Designing a minibinder against a RapZ C-terminal domain

A phenylalanine on a target loop, right beside an arginine, marks one end of the binding site on this bacterial RapZ C-terminal domain-containing protein. From there, a largely hydrophobic surface extends across a strand and a helical stretch. The binder is an 87-residue minibinder. Every structure and outcome here is computed, and none rests on a binding measurement.

Target sequence: MKDSTNKVPEHDESHRIKIISFGFKKGDPPIANLLFDVRFLQNPYWVEALRPLSGLDKPVRDYVMEQGSACGFLEHLLPLIEQVMPLMFETKSHVFTIALGCTGGQHRSVSVAETLAEALRAKYPDIVIDIEHREMGVFRQLEARSSITVPGGGGLTGK

Starting binder sequence: ESDRFEKELKEFIEEFKEYLRQMEKQMEKFEKLGLKSENVLKYLLKLFEFQRKQYKEKIKQKAKLSGGDDDLIDLLDDFDFDDFDFN

A model of the two together, with the target as the first chain:
């Protein structure tokens, strides 16, 4: 009495990744499946020209991500995500959340979060990625690349 | 001078202690969620060891930049941070 045709769909378009940057001095850490402290990275705040900028600005992001320890961190983090994320999606969770914290939530955590988002988008093109920079009030969504399809012939979409 | 250096070193050690507490909480959360896969633990510990090494390097660089004695920096290299908060 085996039903070999009973399958769960291979892709669940409701699944998404959420990446949150935050500041440890700005409130409690957010609720997340993975939470990491990136204060081991050199702090751009002490570089006068970078202080008024954020991790969304190229000079800050370059300063942070050109550190070998930043690339090394992502090299260790990505395999961990590969192991954890499928297990989380096998539970009834639809959102896999990764939180990255630094002191103020403006430079290091933002820079790493942006770079992580790019890496995950490249590796998991079927998954929507939400990015939140909590201390900056920034929210945006990166649509899944492979889920963007040309409408069927003659179809019209609302505007 | 030496008071400023000692204060800055203490601050970095407190950041490291806070990191260790956060990692312990994350391990407990994974256990409660049933994420006890041997592979998950393996990669989490690899990441933890990487970050611990980076904190040690940051403490050493901070001590040197604050005018710390090379002998003090060598003493920090001999300090076993693995035993620091494990009891």
């Amino acid at each position: 009495m085996k039903d070999s045709t009973n399958k769960v769909p291979e892709h669940d378009e409701s699944h998404r990744i959420k990446i949150i940057s935050f500041g440890f001095k700005k409130g409690d850490p957010p609720i997340a499946n993975l939470l990491f402290d990136v204060r081991f990275l050199q702090n751009p705040y002490w570089v006068e020209a970078l202080r008024p900028l954020s991790g969304l600005d190229k000079p800050v992001r370059d300063y942070v991500m050109e550190q070998g320890s930043a690339c090394g961190f992502l090299e260790h983090l990505l395999p961990l995500i590969e192991q954890v994320m499928p297990l989380m999606f096998e539970t009834k969770s639809h959102v896999f959340t990764i939180a990255l914290g630094c002191t103020g939530g403006q430079h290091r955590s933002v820079s790493v979060a942006e770079t992580l988002a790019e890496a995950l988008r490249a590796k998991y093109p079927d998954i929507v990625i939400d990015i939140e920079h909590r201390e900056m009030g920034v929210f945006r969504q990166l649509e899944a690349r492979s889920s963007i399809t040309v409408p069927g012939g003659g179809g019209l979409t609302g505007k | 001078e030496s008071d400023r250096f000692e204060k800055e070193l203490k601050e970095f050690i407190e950041e490291f202690k806070e990191y260790l507490r956060q990692m312990e909480k994350q391990m407990e959360k994974f256990e409660k969620l049933g994420l006890k896969s041997e592979n998950v633990l393996k990669y989490l510990l690899k990441l933890f060891e990487f970050q611990r090494k980076q904190y040690k390097e940051k403490i050493k660089q901070k001590a040197k930049l604050s005018g710390g004695d090379d002998d003090l920096i060598d003493l920090l290299d001999d300090f076993d941070f693995d035993d620091f908060d494990f009891n």

The target's phenylalanine is F40 and its neighbour is R39. The binder's first helix follows the strand around target L34 and F36, while its second runs from target V84 past F73 to F40. Each candidate is compared with the baseline, the best design so far, and its edits carry forward only if it becomes the new baseline. Edits always refer to binder residues.

Q: What happens with F50Y/Q54F, both in the second helix?

A: The modelled interface deteriorates. Binder F50 rests against target S69, G72, F73 and H76; tyrosine gives up H76, reaches F40 and hydrogen-bonds to the backbone of G72 and F73. Binder F54 keeps target F40 but trades S69 for R39. The added bulk may shift the helix, though neither edit can be blamed separately.

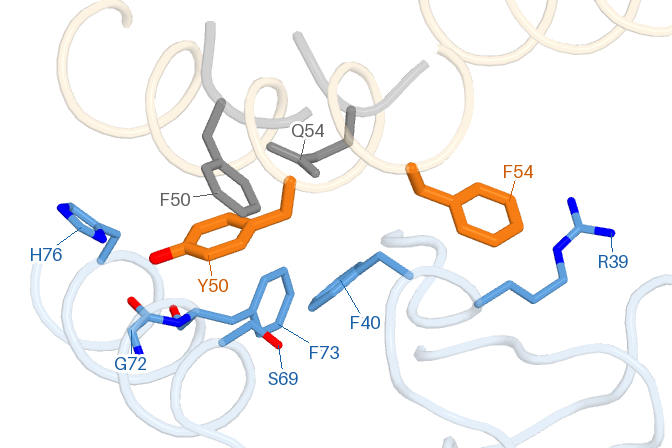
F50Y/Q54F near target R39, F40, G72, F73 and H76, with old side chains gray, new ones orange and target residues blue. The close-ups each come from a single predicted structure, whose polar contacts are dashed; the discussion ignores those that don't recur across predictions.

Q: How does L35Q/L47S, in the connecting loop and second helix, fare?

A: The modelled interface deteriorates sharply, and the binder can no longer be placed reliably. In the baseline, binder L35 covers target L87 and M88, while binder L47 nestles among target F36, F73, H76 and L77. Polar replacements probably leave these greasy patches poorly covered.

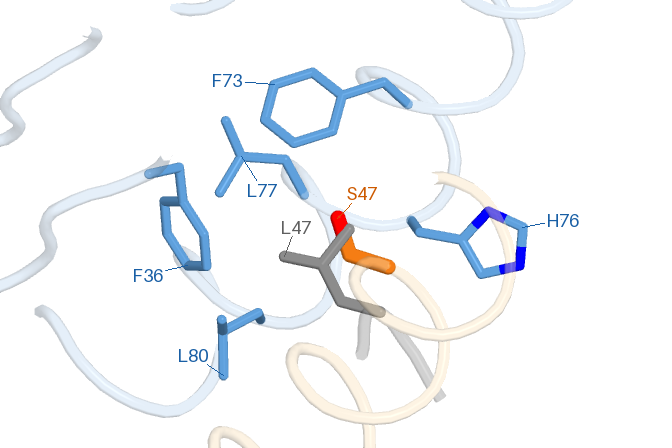
L47S, superimposed on the baseline pose, with target F36, F73, H76, L77 and L80.

Q: What does L44F do in the second helix?

A: It improves the modelled interface and becomes the baseline. The leucine touches target F36 and L80, whereas the phenylalanine touches only L80. Binder Q26 gains contact with target L35, and binder K29 bonds to the backbone of target N33. The larger ring may seat the helices better, but its own contacts do not explain the gain.

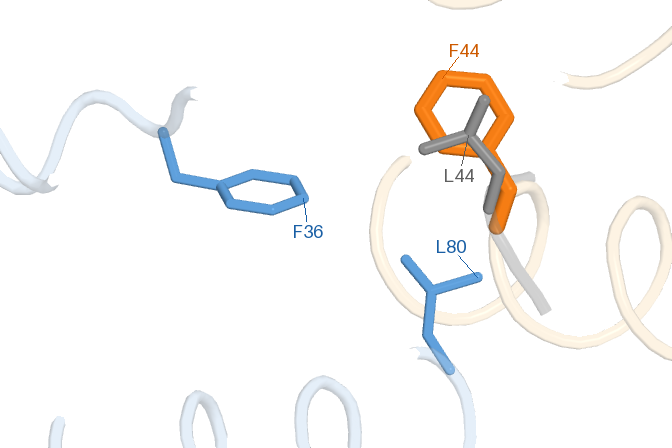
L44F beside target F36 and L80.

Q: Where does Y43N/F50L, replacing two rings in the second helix, lead?

A: To a large deterioration of the modelled interface. Binder Y43 spans target P79, L80 and Q83, but asparagine reaches only P79. Binder L50 holds target G72 and F73 while losing S69 and H76. Together, the smaller side chains seem to cover too little of the target's helical face.

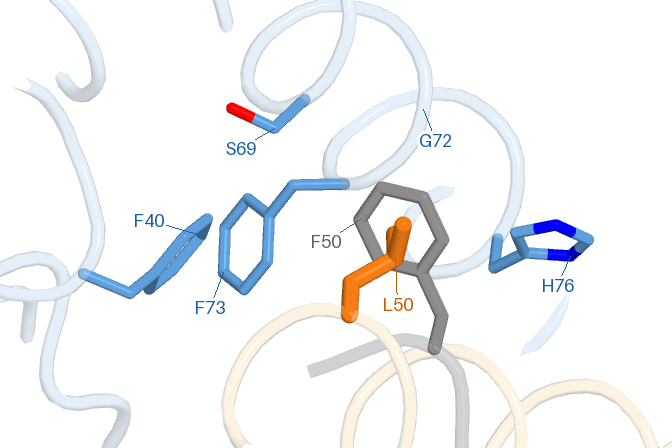
F50L with target F40, S69, G72, F73 and H76.

Q: What about V40Y, early in the second helix?

A: Here the modelled interface deteriorates greatly. Binder V40 fits against target Q83 and V84; tyrosine leaves V84 for P79 and L80, retaining Q83. Binder Q26 and K29 also lose backbone hydrogen bonds to target L35 and N33, respectively. A ring may be too large for this spot, displacing the first helix too.

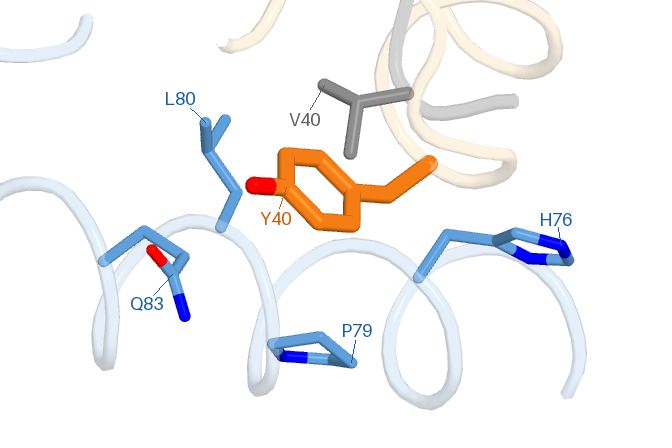
V40Y near target H76, P79, L80 and Q83.

Q: How does F30Y/Q54L, one edit in each helix, compare?

A: The modelled interface deteriorates with this pair. Binder F30 sits among target L34, L80 and V84. Tyrosine keeps V84, moves toward M88 and bonds to the N33 backbone, while binder Q26 and K29 lose backbone bonds. Binder L54 meets target F40 and S69 as glutamine does. The hydroxyl may disturb a nonpolar niche, although it is not tested alone.

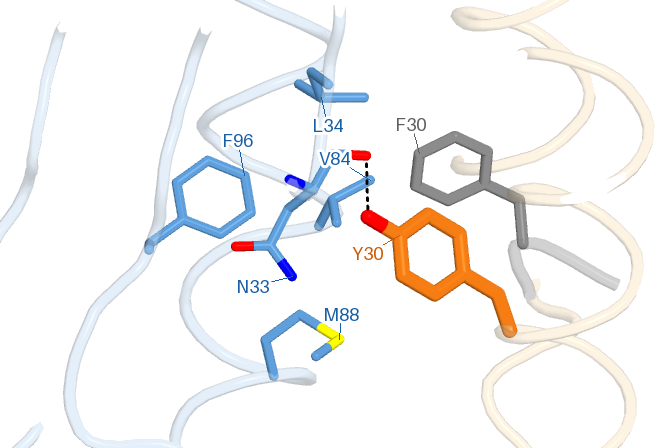
F30Y among target N33, L34, V84, M88 and F96.

Q: What follows from K29H/V40N, again in both helices?

A: A deterioration of the modelled interface. Histidine loses the lysine's bond to the target N33 backbone and finds no lasting partner. Binder N40 hydrogen-bonds to target Q83 but gives up valine's snug contact with Q83 and V84. The new polar bond apparently cannot repay these losses.

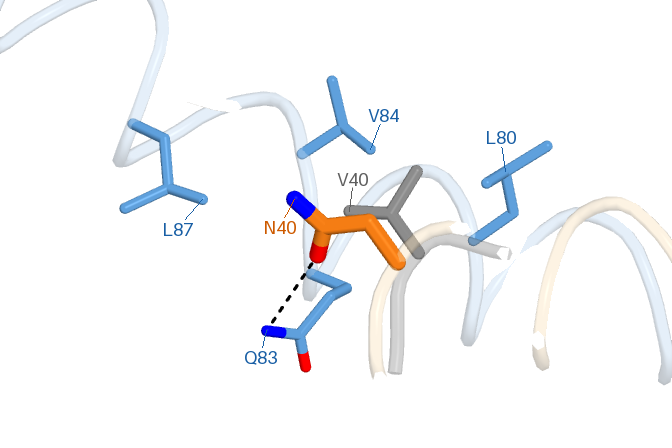
V40N with target L80, Q83, V84 and L87.

Q: What is the effect of F12E/F50I, in the first and second helices?

A: This candidate's modelled interface deteriorates. Binder F12 only grazes target R39, and glutamate forms no stable contact. Binder I50 retains target G72 and H76 but loses S69 and F73, and the hydrogen bonds from binder Q51 and Y55 to target D37 disappear. Losing the ring at 50 is the likelier cause, though unproven.

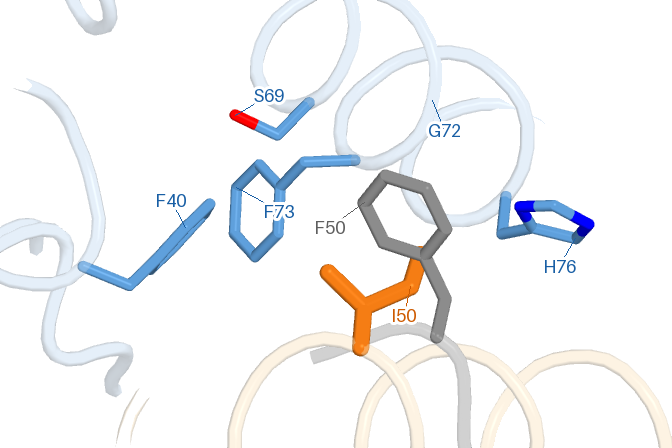
F50I with target F40, S69, G72, F73 and H76.

Q: How does Y55F/K58R, farther along the second helix, turn out?

A: The modelled interface improves, and both edits join L44F in the baseline. Binder F55 stays against target R39 and F40, without tyrosine's bond to D37. Binder K58 bonds to the backbone of target R39 and L41, close to the positive R108. Arginine bonds to the F40 and L41 backbone instead, still leans on F40, reaches Q42 and avoids R108. Its broad guanidinium group may suit this loop, but the credit belongs to the pair.

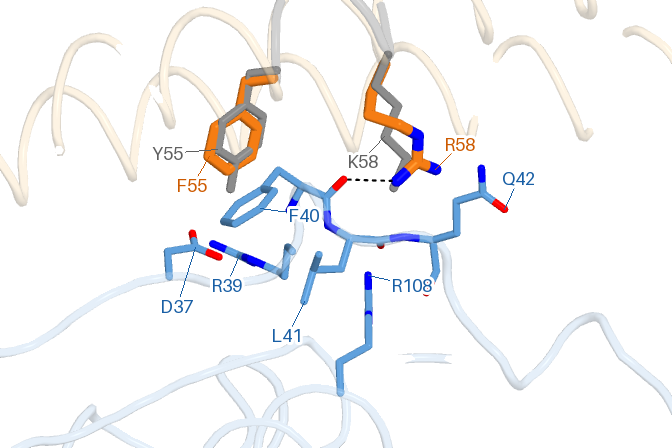
Y55F/K58R with target D37, R39, F40, L41, Q42 and R108.

Q: What does Q51V do midway along the second helix?

A: The modelled interface is essentially unchanged, so the baseline stands. Valine cannot make glutamine's hydrogen bond to the target D37 backbone, yet still touches F40 and F73. That bond appears dispensable when the ring contacts remain.

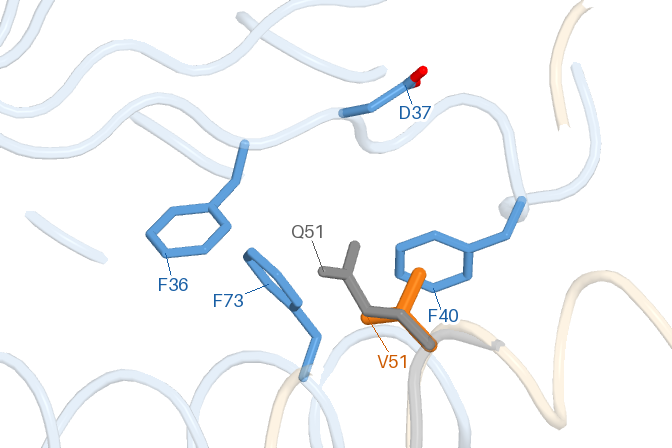
Q51V with target F36, D37, F40 and F73.

Q: And Y19K, in the first helix?

A: The modelled interface deteriorates severely. Either side chain merely brushes target D37, so direct contact explains little. However, binder E18 loses its salt bridge to target R39, binder E15 stops resting against R39, and binder R58 comes near target R108. The lysine may upset the local charge balance, or the ring may help position the helix.

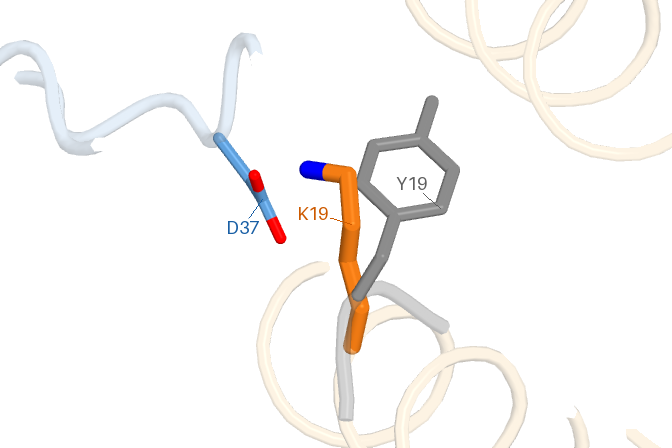
Y19K beside target D37.

Q: What comes of Q54H in the second helix?

A: The modelled interface holds about level, and the edit is not kept. Histidine meets target F40 and S69 just as glutamine does, suggesting that a similarly sized polar group serves equally well. Binder F50 also reaches target F40, without evident benefit.

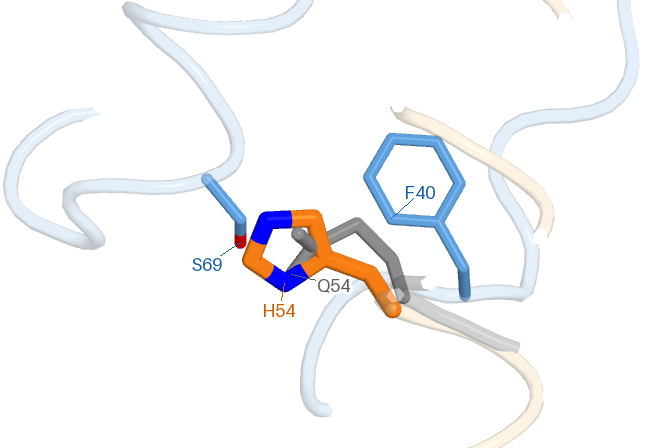
Q54H beside target F40 and S69.

Q: What if a first-helix edit is added, giving E18D/Q54H?

A: There is no appreciable change in the modelled interface, and the baseline stays. The shorter aspartate preserves the salt bridge to target R39, while binder H54 again lies against target F40 and S69. Charge seems to matter more than length at position 18.

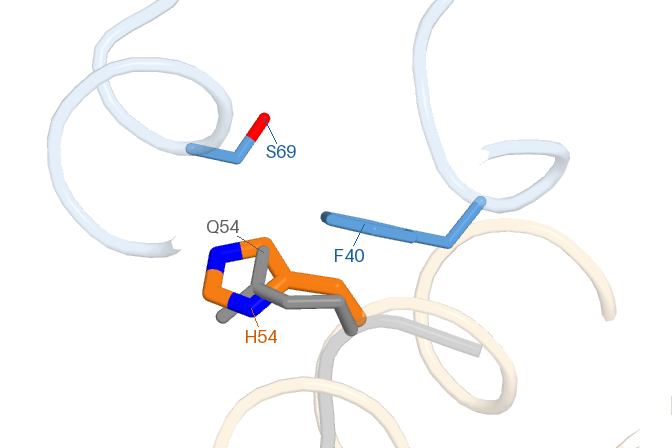
Q54H, from the E18D/Q54H candidate, with target F40 and S69.

Q: How does E15H/V40L, spread across both helices, perform?

A: It makes the modelled interface deteriorate steeply. Histidine still touches target R39, but a hydrogen bond replaces glutamate's salt bridge. Binder L40 keeps target V84 and loses Q83, while binder K29 lets go of the target A32 backbone. Lost charge pairing and a poorer fit may both contribute.

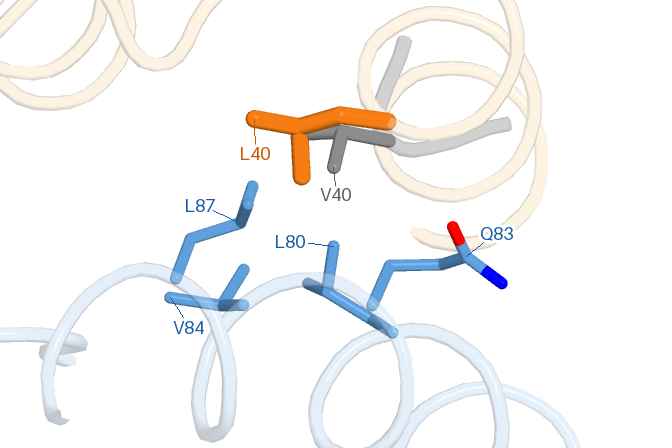
V40L with target L80, Q83, V84 and L87.

Q: What happens with Y19F/Q22I in the first helix?

A: The modelled interface stays much the same, leaving the baseline in place. Binder F19 settles more closely against target D37, and binder I22 adds target L35 to glutamine's contact with F24. Binder Q26 and K29 lose backbone bonds to target N33 and A32, perhaps cancelling those gains.

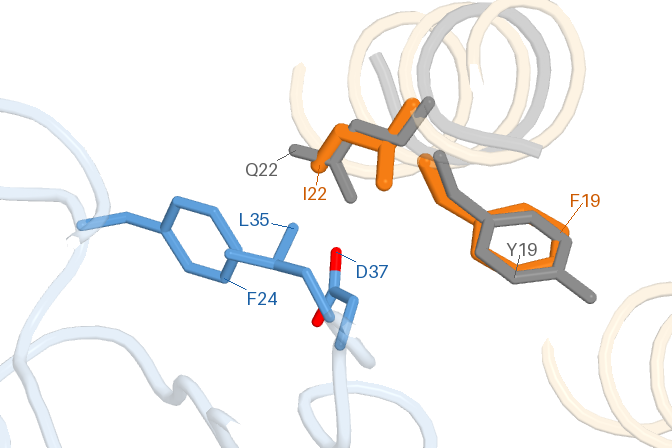
Y19F/Q22I with target F24, L35 and D37.

Q: What does V40L/Q51M bring to the second helix?

A: The modelled interface deteriorates. Leucine touches target Q83 and V84 as valine does. Methionine adds target F36 to F40 and F73 but lacks the D37 backbone bond. Binder M23 loses target F36, and binder E18 loses its salt bridge to R39. Since Q51V tolerates losing that backbone bond, crowding by either new side chain is a likelier explanation.

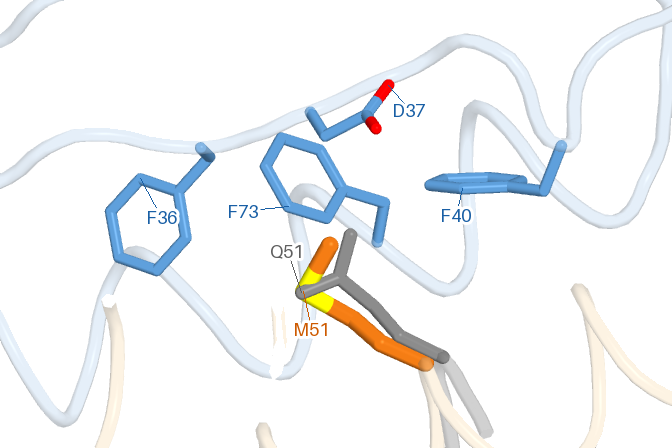
Q51M with target F36, D37, F40 and F73.

The best design overall carries L44F/Y55F/K58R. Its modelled interface improves greatly on the starting one and is predicted with confidence.

Final binder sequence: ESDRFEKELKEFIEEFKEYLRQMEKQMEKFEKLGLKSENVLKYFLKLFEFQRKQFKERIKQKAKLSGGDDDLIDLLDDFDFDDFDFN

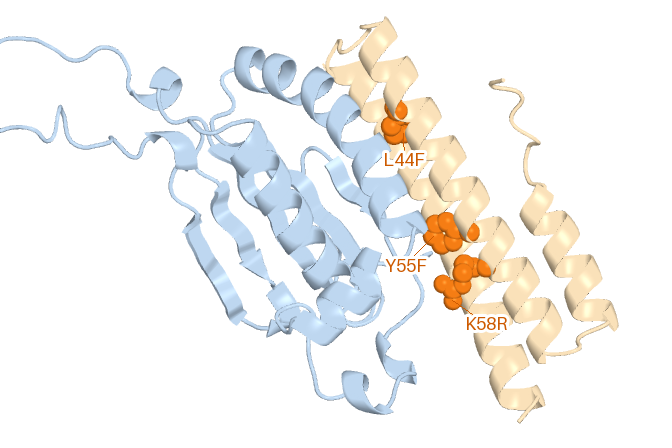
The final complex, with the target pale blue, the binder pale orange and side chains that differ from the start as orange spheres.

For this target, the predictions favor a continuous hydrophobic face: binder F30 against target L34 and V84, binder L35 over target L87 and M88, and binder Y43, F44, L47 and F50 along the target's helical stretch. Compact valine suits binder position 40. Every candidate that replaces V40 or F50 fares worse, although most carry a second edit.

Around target R39 and F40, the predictions favor acids at binder 15 and 18, and phenylalanine at 55 together with arginine at 58. Binder Q26 and K29 supply hydrogen bonds to the target backbone at the strand's edge. There is latitude for valine at binder 51, histidine at 54 and aspartate at 18. The models argue against lysine in place of the ring at 19, extra bulk at 40, and small or polar replacements across the hydrophobic face.